# What DNA protection during starvation protein 2 asks of a nanobody: swaps followed one by one

The target is DNA protection during starvation protein 2, from bacteria.

Target sequence: MKIDIGITDKQRKKVADGLSHFMADAYTLYMKTHNYHWNVTGPMFNSLHLMFEGQYNEQWIALDAIAERIRSLGFKAPGTYAQLAKLTSIAEDAEGMTPEAKEMIKQLVLGNEAVCRSARKVLKAADEAGDEPTADLLTQRLVIHEKNAWMLRSLLD

Starting nanobody, the first baseline: QVQLVESGGGSVQAGGSLRLSCAASGYTDDIFVTAWFRQAPGKGDERVAVIFPFYGFANYADSVKGRFTISQDNAKNTVYLQMNSLKPEDTALYYCASISIGRDLSLSLNWGQGTQVTVSS

Predicted structure:
Amino acid sequence: MKIDIGITDKQRKKVADGLSHFMADAYTLYMKTHNYHWNVTGPMFNSLHLMFEGQYNEQWIALDAIAERIRSLGFKAPGTYAQLAKLTSIAEDAEGMTPEAKEMIKQLVLGNEAVCRSARKVLKAADEAGDEPTADLLTQRLVIHEKNAWMLRSLLD
Amino acid sequence: QVQLVESGGGSVQAGGSLRLSCAASGYTDDIFVTAWFRQAPGKGDERVAVIFPFYGFANYADSVKGRFTISQDNAKNTVYLQMNSLKPEDTALYYCASISIGRDLSLSLNWGQGTQVTVSS
Repeated sequence: MKIDIGITDKQRKKVADGLSHFMADAYTLYMKTHNYHWNVTGPMFNSLHLMFEGQYNEQWIALDAIAERIRSLGFKAPGTYAQLAKLTSIAEDAEGMTPEAKEMIKQLVLGNEAVCRSARKVLKAADEAGDEPTADLLTQRLVIHEKNAWMLRSLLD
Repeated sequence: QVQLVESGGGSVQAGGSLRLSCAASGYTDDIFVTAWFRQAPGKGDERVAVIFPFYGFANYADSVKGRFTISQDNAKNTVYLQMNSLKPEDTALYYCASISIGRDLSLSLNWGQGTQVTVSS
């Protein structure tokens, strides 16, 4: 059946393309946060292990919501390593290197902020299309990622 | 800063239920995460449940899944652990820990003193 939700095929495609880039950034941030949860050591271990646990789990659930919005707009979501690596703007850690706890925190601040910038780019397309459900999703993601960045940055001061 | 006080422990027959409380005292704006741990005689500590209020989810140890439920009452700054279908193996000192956000936006990790749960066959 054809999608007939009051948004044109062109508008839905533009929003879905933006969401695919945003999802790649969100997915990359999720992987970094999960990796740091596994590998963090040092005097901040208890606080960071719990904080990263909360963050990666929330991010994992959010990936499903993002992907299903792309699907609801009528397009395939990116889901392979190659697809996500091509789309993301977030740099991975050097192969075989695990940063120290302070650098982990710094990298996650940068990652949350990159996701915020990516979300705002898509928000502009969603607004132009009158795509209120996508705008609502992105607004909720901004609340989460901005709070995550703030809490993480507070640990560096 | 924030002090955590557990309550609701006691003795119960196998198959029974108890509800533990972890009450936060002292001023705080938010609690980011609260976890329940237990220490049985001769065993190491086990995290049995954790709740992240801001993210809206909870996780459980496999040993208690389906029997224990963690929940929060934000109005009372209290986290609960509802323990159903209790087994003698659940006998332990139960204590909570939390990370809270202070008015100055600092984070602190706090531990409670614990409450004893004894499950008899």

Everything said here about structure and binding is computed by structure prediction; none of it has been measured. Residues are numbered sequentially along each chain.

## 1. Ile99 and Ile101

This trial puts leucine in place of Ile99 and phenylalanine in place of Ile101, both in the binder's CDR3. Predicted binding is about unchanged, so the baseline stays as it is. Ile99 rests on the target's Ser47 and Leu50; Leu99 keeps only Ser47. Ile101 touches the target's Trp150, whereas Phe101 reaches Met51, Met151 and Ser154 instead. One hydrophobic set of contacts replaces another, so gains and losses may simply offset.

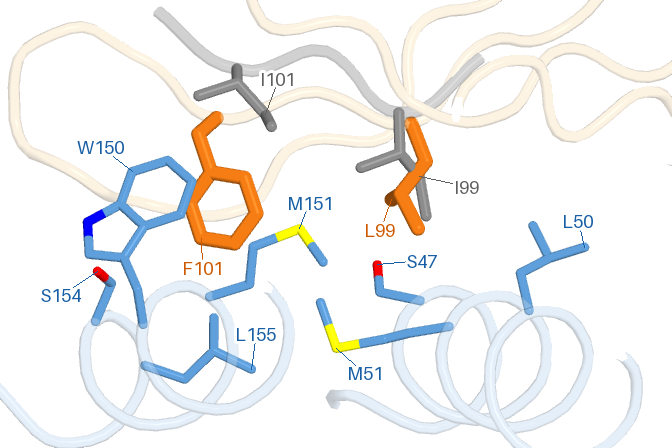
Leucine in place of Ile99 and phenylalanine in place of Ile101, near target residues Ser47, Leu50, Met51, Trp150, Met151, Ser154 and Leu155; old side chains gray, new ones orange, target residues blue. These views use one predicted model apiece and draw its polar contacts as dashes; only those that persist from model to model count as bonds in the text.

## 2. Phe52, Ile99, Ile101 and Leu109

The same two CDR3 swaps return, joined by tryptophan in place of Phe52 (CDR2) and methionine in place of Leu109 (CDR3). The modelled interaction gets stronger, and all four swaps enter the baseline. Phe52 lies against the target's Glu53 and Gly54; Trp52 keeps both and adds a hydrogen bond to the backbone of Leu50. Met109 extends from Asn46 to Ser47 and Leu50. Since Leu99 and Phe101 change little without the other two, the gain probably needs Trp52, Met109 or both. Tryptophan offers a broad aromatic surface plus a polar group, which may suit this mixed patch.

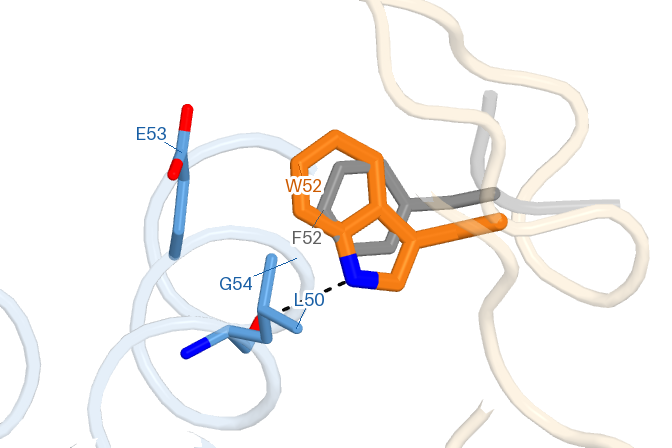
Tryptophan in place of Phe52, with target residues Leu50, Glu53 and Gly54.

## 3. Phe32 and Leu105

Here leucine stands in place of Phe32 (CDR1) and tyrosine in place of Leu105 (CDR3). The pair underperforms the baseline in silico and is dropped. Phe32 contacts the target's Met51 and Met151, while the smaller Leu32 keeps only Met151. Residue 105 has just a marginal contact with Ser154 either way. The binder's Asn59 also loses a hydrogen bond to the target's Glu53. Lost contact area may matter, but the trial cannot say which swap is responsible.

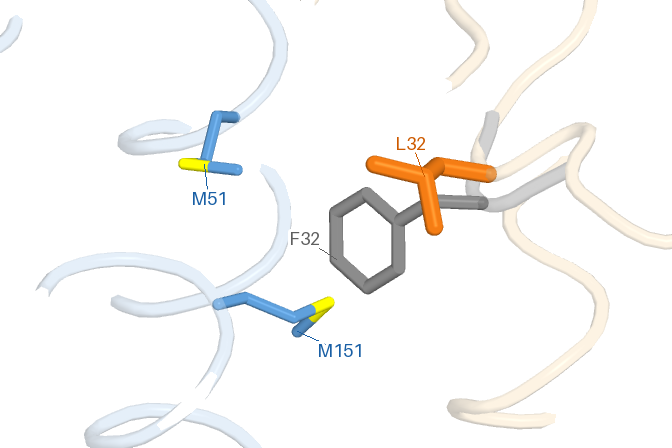
Leucine in place of Phe32, with target residues Met51 and Met151.

## 4. Val33, Ala35, Trp52 and Phe101

Four swaps come together: tryptophan in place of Val33, glutamine in place of Ala35, asparagine in place of Trp52 and glutamine in place of Phe101. Predicted affinity is far lower, and the baseline stands. The model settles on no trustworthy pose, so only the old contacts can be read. Val33 and Ala35, both in CDR1, touch the target's Leu50; Trp52 covers Glu53 and Gly54 and bonds to Leu50's backbone; Phe101 meets Trp150, Met151 and Ser154. Replacing two aromatic side chains with polar amides plausibly gives up hydrophobic contact, though the blame cannot be divided.

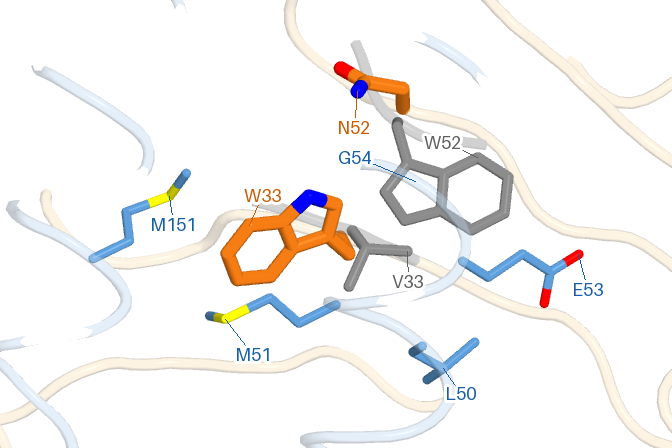
Tryptophan in place of Val33 and asparagine in place of Trp52, laid onto the earlier design's pose, with target residues Leu50, Met51, Glu53, Gly54 and Met151.

## 5. Tyr55 and Leu105

Histidine goes in place of Tyr55 (CDR2), and tyrosine again in place of Leu105. The variant is inferior by a wide margin by the score, and the baseline is kept. Tyr55 covers the target's Gly54, Gln55 and Glu58 and hydrogen-bonds to Asn148, whereas Leu105 contributes little. No reliable pose emerges for the variant. Histidine's smaller ring may not replace what tyrosine does here, but Tyr105 cannot be cleared.

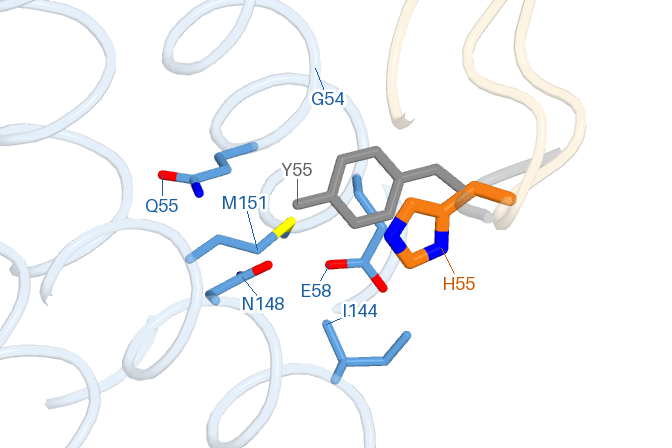
Histidine in place of Tyr55, laid onto the earlier design's pose, with target residues Gly54, Gln55, Glu58, Ile144, Asn148 and Met151.

## 6. Phe54 and Leu99

The swaps are tyrosine in place of Phe54 (CDR2) and glutamine in place of Leu99 (CDR3). Predicted binding is reduced, and neither is carried forward. Tyr54 keeps Phe54's contacts with the target's Ile144 and Lys147 and even gains a hydrogen bond to the backbone of Val143. Gln99 holds Ser47 but loses Met51. Trp52 gains Leu50, while Met109 loses Asn46. A polar side chain beside Met51 is one plausible cost, though Tyr54 may share it.

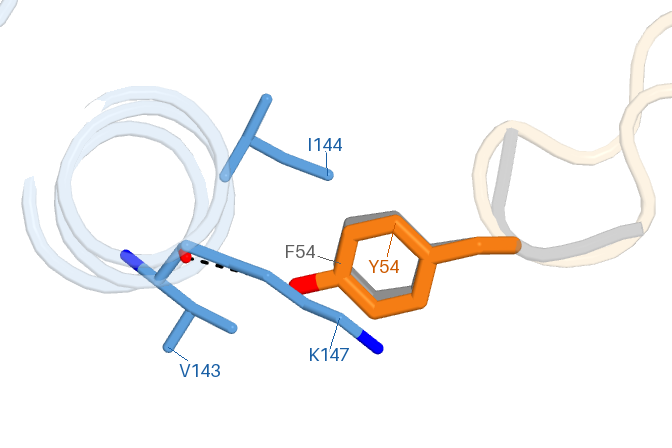
Tyrosine in place of Phe54, with target residues Val143, Ile144 and Lys147.

## 7. Val33 and Leu107

Isoleucine takes the place of Val33 and phenylalanine the place of Leu107 (CDR3). The modelled interaction gets weaker, so the baseline holds. On paper both swaps add contacts: Ile33 keeps the target's Leu50 and gains Met51, and Phe107 keeps Leu155 and gains Met51 and Met151. Meanwhile, Phe32 loses Met51. The larger side chains may crowd that methionine, but the contacts alone do not explain the result.

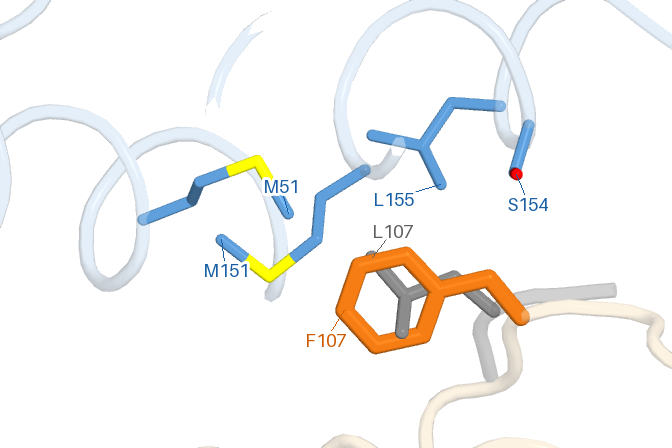
Phenylalanine in place of Leu107, with target residues Met51, Met151, Ser154 and Leu155.

## 8. Ala35 and Trp52

This trial places serine at Ala35 and threonine at Trp52. It falls far below the baseline in predicted binding and is set aside. Without a dependable pose, the new contacts are unknown. At stake are Ala35's contact with the target's Leu50 and Trp52's coverage of Glu53 and Gly54, with its bond to Leu50's backbone. Threonine is much smaller and not aromatic, so it probably cannot cover the same surface; serine's share is unresolved.

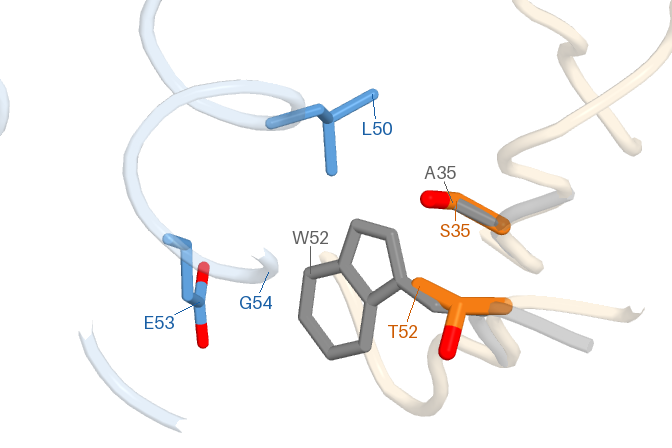
Threonine in place of Trp52 and serine in place of Ala35, laid onto the earlier design's pose, with target residues Leu50, Glu53 and Gly54.

## 9. Ala35, Tyr55, Phe101 and Met109

Now tyrosine replaces Ala35, valine replaces Tyr55, tyrosine replaces Phe101 and phenylalanine replaces Met109. Predicted affinity drops sharply, and the baseline is untouched. Again the model commits to no pose. Valine cannot make the side-chain hydrogen bond that Tyr55 makes to the target's Asn148, and it is smaller, a likely loss. With three other swaps present, including a bulky one at the small Ala35, that remains only part of a possible answer.

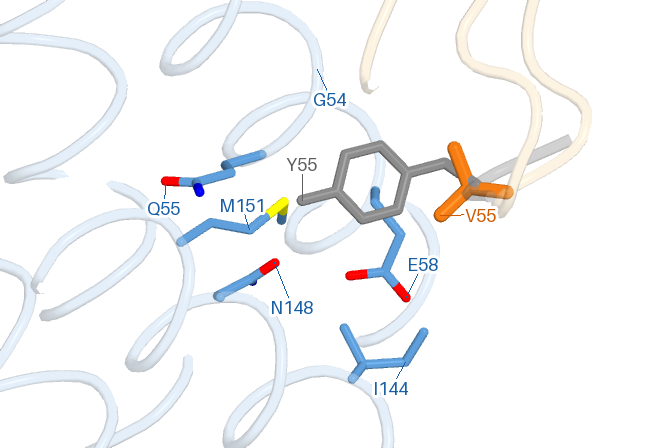
Valine in place of Tyr55, laid onto the earlier design's pose, with target residues Gly54, Gln55, Glu58, Ile144, Asn148 and Met151.

## 10. Phe32, Phe54, Phe57 and Phe101

Four phenylalanines change: leucine in place of Phe32, methionine in place of Phe54, tyrosine in place of Phe57 (CDR2) and proline in place of Phe101. The set is outperformed by the baseline in silico and goes no further. Leu32 again loses the target's Met51. Met54 keeps Ile144 and Lys147 and adds Met151; Tyr57 keeps Asn57 and Ile61 and adds a hydrogen bond to Asn57. Pro101, however, has no steady contact, giving up Trp150, Met151 and Ser154, and Met109 loses Asn46. The missing aromatic ring at 101 is the clearest visible loss, though not a proven cause.

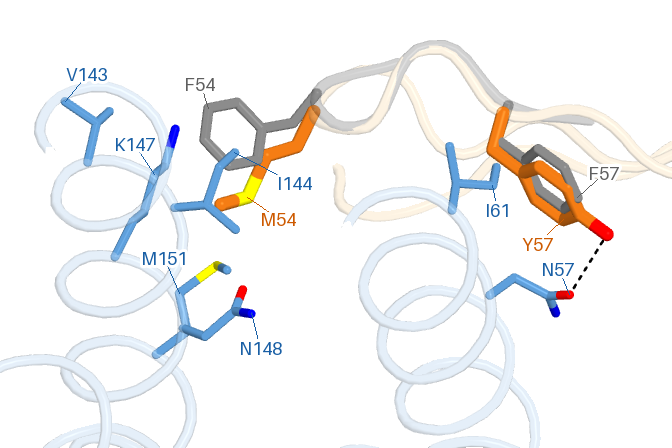
Methionine in place of Phe54 and tyrosine in place of Phe57, with target residues Asn57, Ile61, Val143, Ile144, Lys147, Asn148 and Met151.

## 11. Trp52 and Phe54

Both swaps are in CDR2: threonine in place of Trp52 and glutamate in place of Phe54. The result is much worse predicted binding, and the baseline remains. No pose is firm enough to interpret. Glutamate's negative charge could in principle suit the target's Lys147, but it is a poor match for Ile144, which Phe54 also touches. Threonine gives up tryptophan's aromatic surface as well, so the two effects cannot be separated.

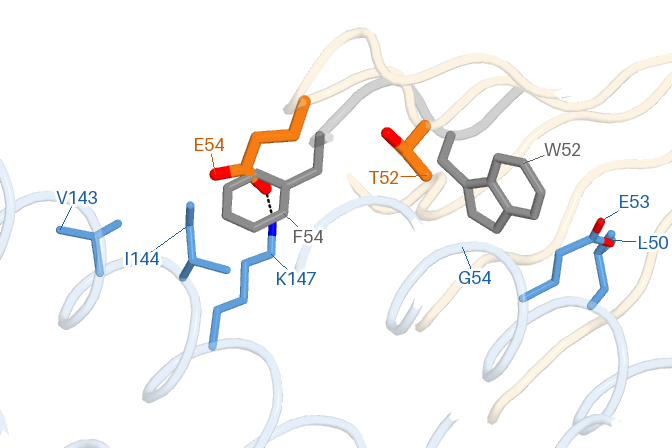
Threonine in place of Trp52 and glutamate in place of Phe54, with target residues Leu50, Glu53, Gly54, Val143, Ile144 and Lys147.

## 12. Trp52 and Leu105

Glutamine stands in place of Trp52 and asparagine in place of Leu105. By the score this variant is greatly inferior, and the baseline carries on. The pose is again too uncertain to read. Glutamine can form hydrogen bonds but lacks the aromatic surface that Trp52 lays over the target's Glu53 and Gly54, which may be why it fails to substitute. Leu105 has only a slight contact with Ser154, yet Asn105 cannot be ruled out as a contributor.

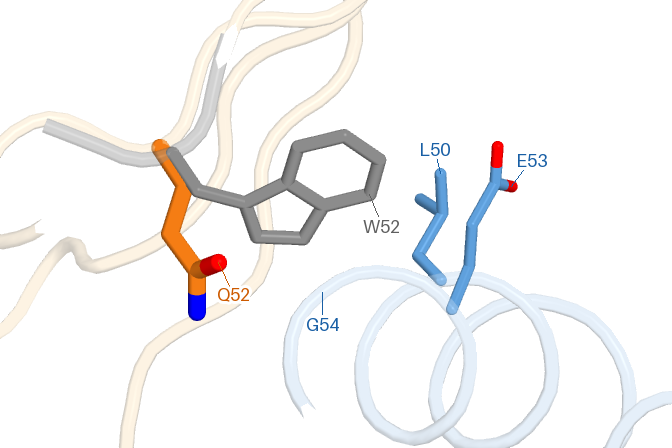
Glutamine in place of Trp52, laid onto the earlier design's pose, with target residues Leu50, Glu53 and Gly54.

## 13. Val33 and Ser106

Alanine goes in place of Val33 and lysine in place of Ser106 (CDR3). Predicted binding is improved, and both swaps join the baseline. Ala33 still touches the target's Leu50, and now Trp52 and Leu99 do too. The smaller side chain may leave them room. There are losses: Asn59's hydrogen bond to Glu53 and Met109's contact with Asn46. Residue 106 has no steady target contact before or after, so the contacts show no role for Lys106.

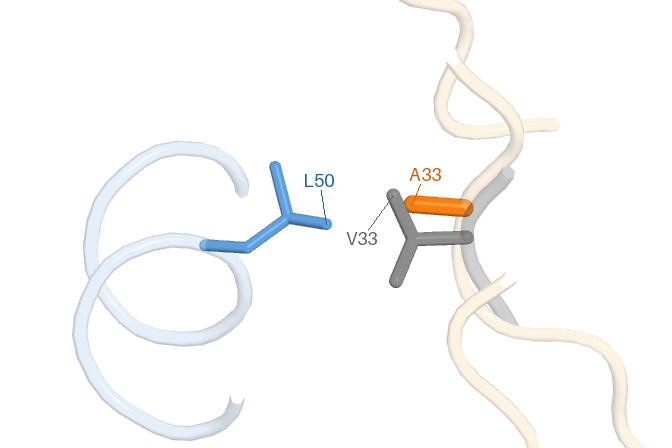
Alanine in place of Val33, with target residue Leu50.

## 14. Phe32 and Leu107

Threonine replaces Phe32, and phenylalanine again replaces Leu107. The modelled interaction weakens, leaving the baseline unchanged. Phe32's contacts with the target's Met51 and Met151 shrink to a faint touch on Met151. Phe107 keeps Leu155 and gains both methionines, yet this does not rescue the score. Threonine is small and partly polar, a plausible mismatch for two methionines, but Phe107 may also contribute.

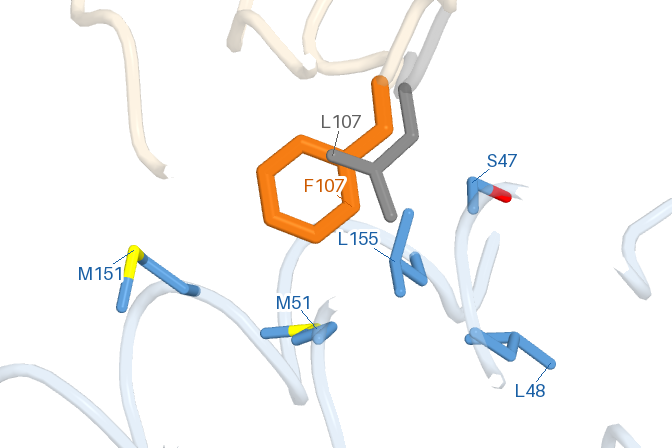
Phenylalanine in place of Leu107, with target residues Ser47, Leu48, Met51, Met151 and Leu155.

## 15. Trp52 and Tyr55

Tyrosine takes the place of Trp52 and asparagine the place of Tyr55. Predicted affinity is far lower, and the swaps are discarded. Tyr52 is well supplied with polar contacts: hydrogen bonds to the backbone of the target's Leu50 and Gly54 and to Glu53. It loses its packing against Leu50, however. Asn55 gives up Gly54, Gln55, Glu58, Ile144 and Asn148 for a weak touch on Ile61. Ala33 also loses Leu50, and Phe54 loses Ile144 and Lys147, while Asn59 and Met109 regain some contacts. The small, non-aromatic Asn55 probably leaves much of the surface uncovered, though Tyr52 may add to the damage.

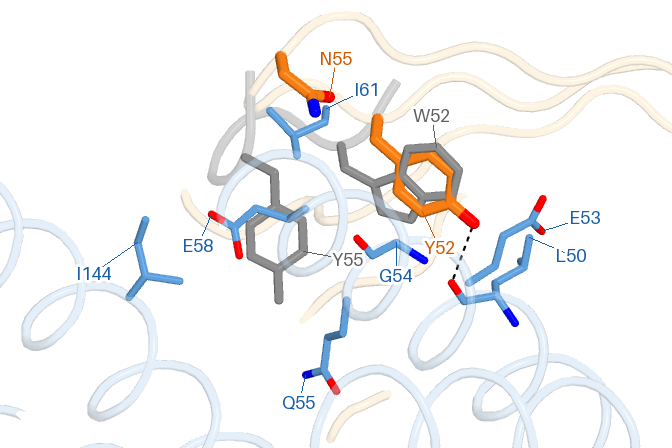
Tyrosine in place of Trp52 and asparagine in place of Tyr55, with target residues Leu50, Glu53, Gly54, Gln55, Glu58, Ile61 and Ile144.

## 16. Phe32 and Phe57

Leucine returns in place of Phe32, this time with isoleucine in place of Phe57. The pair is superior to the baseline by the score, and both swaps are kept. Leu32 holds the target's Met151 but not Met51. Ile57 keeps Asn57 and Ile61 and adds Glu58. A compact hydrophobic side chain seems to suit position 57, though the trial does not separate the two swaps.

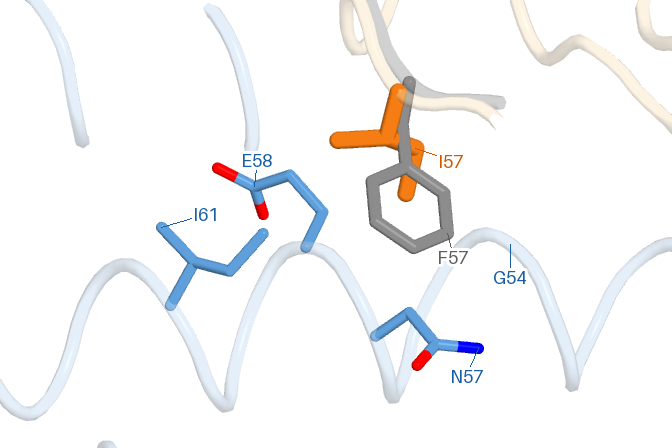
Isoleucine in place of Phe57, with target residues Gly54, Asn57, Glu58 and Ile61.

## The overall best design

The best design is the baseline after trial 16. It carries Leu32, Ala33, Trp52, Ile57, Leu99, Phe101, Lys106 and Met109, and its predicted binding is far better than the start's.

Final sequence: QVQLVESGGGSVQAGGSLRLSCAASGYTDDILATAWFRQAPGKGDERVAVIWPFYGIANYADSVKGRFTISQDNAKNTVYLQMNSLKPEDTALYYCASLSFGRDLKLSMNWGQGTQVTVSS

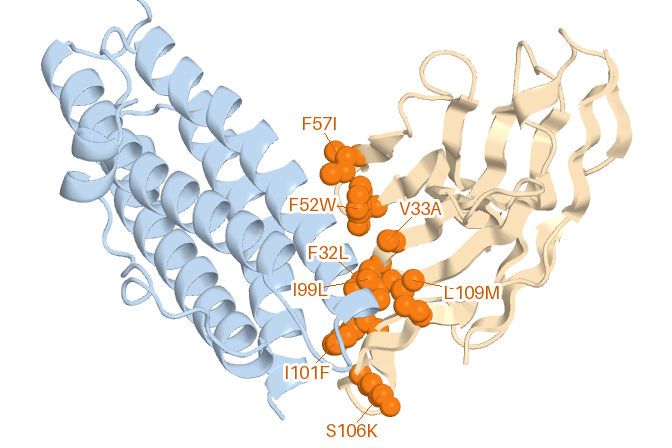
The whole final complex, target pale blue and binder pale orange, with the side chains that differ from the start as orange spheres.

## What this target wants from a binder

The predictions favor a largely hydrophobic, aromatic-rich surface against the target's helices, with a few polar contacts.

CDR2 carries much of it. Trp52 is favored over Leu50, Glu53 and Gly54: asparagine, threonine, glutamine and tyrosine all appear only in much weaker variants. Tyr55 looks equally hard to replace, since histidine, valine and asparagine fare as badly. Every one of those trials held other swaps, so the pattern is suggestive, not proof. Phe54 suits Ile144 and Lys147, and Ile57 suits Asn57, Glu58 and Ile61.

In CDR1, small residues are favored near Leu50: Ala33, and an unchanged Ala35. Leu32 is acceptable in the best design, but it also appears in two weaker variants, so its own effect is unclear.

In CDR3, the predictions favor Leu99, Phe101, Leu107 and Met109, all hydrophobic. Glutamine at 99, glutamine, tyrosine or proline at 101, and phenylalanine at 107 occur only in losing combinations. Framework Arg47, never varied, keeps a salt bridge with Glu53 in the final design.

What to avoid, on this evidence, is trading the large aromatics at 52 and 55 for small or polar side chains, adding bulk at 33, and counting contacts alone: several variants gain some and still score worse.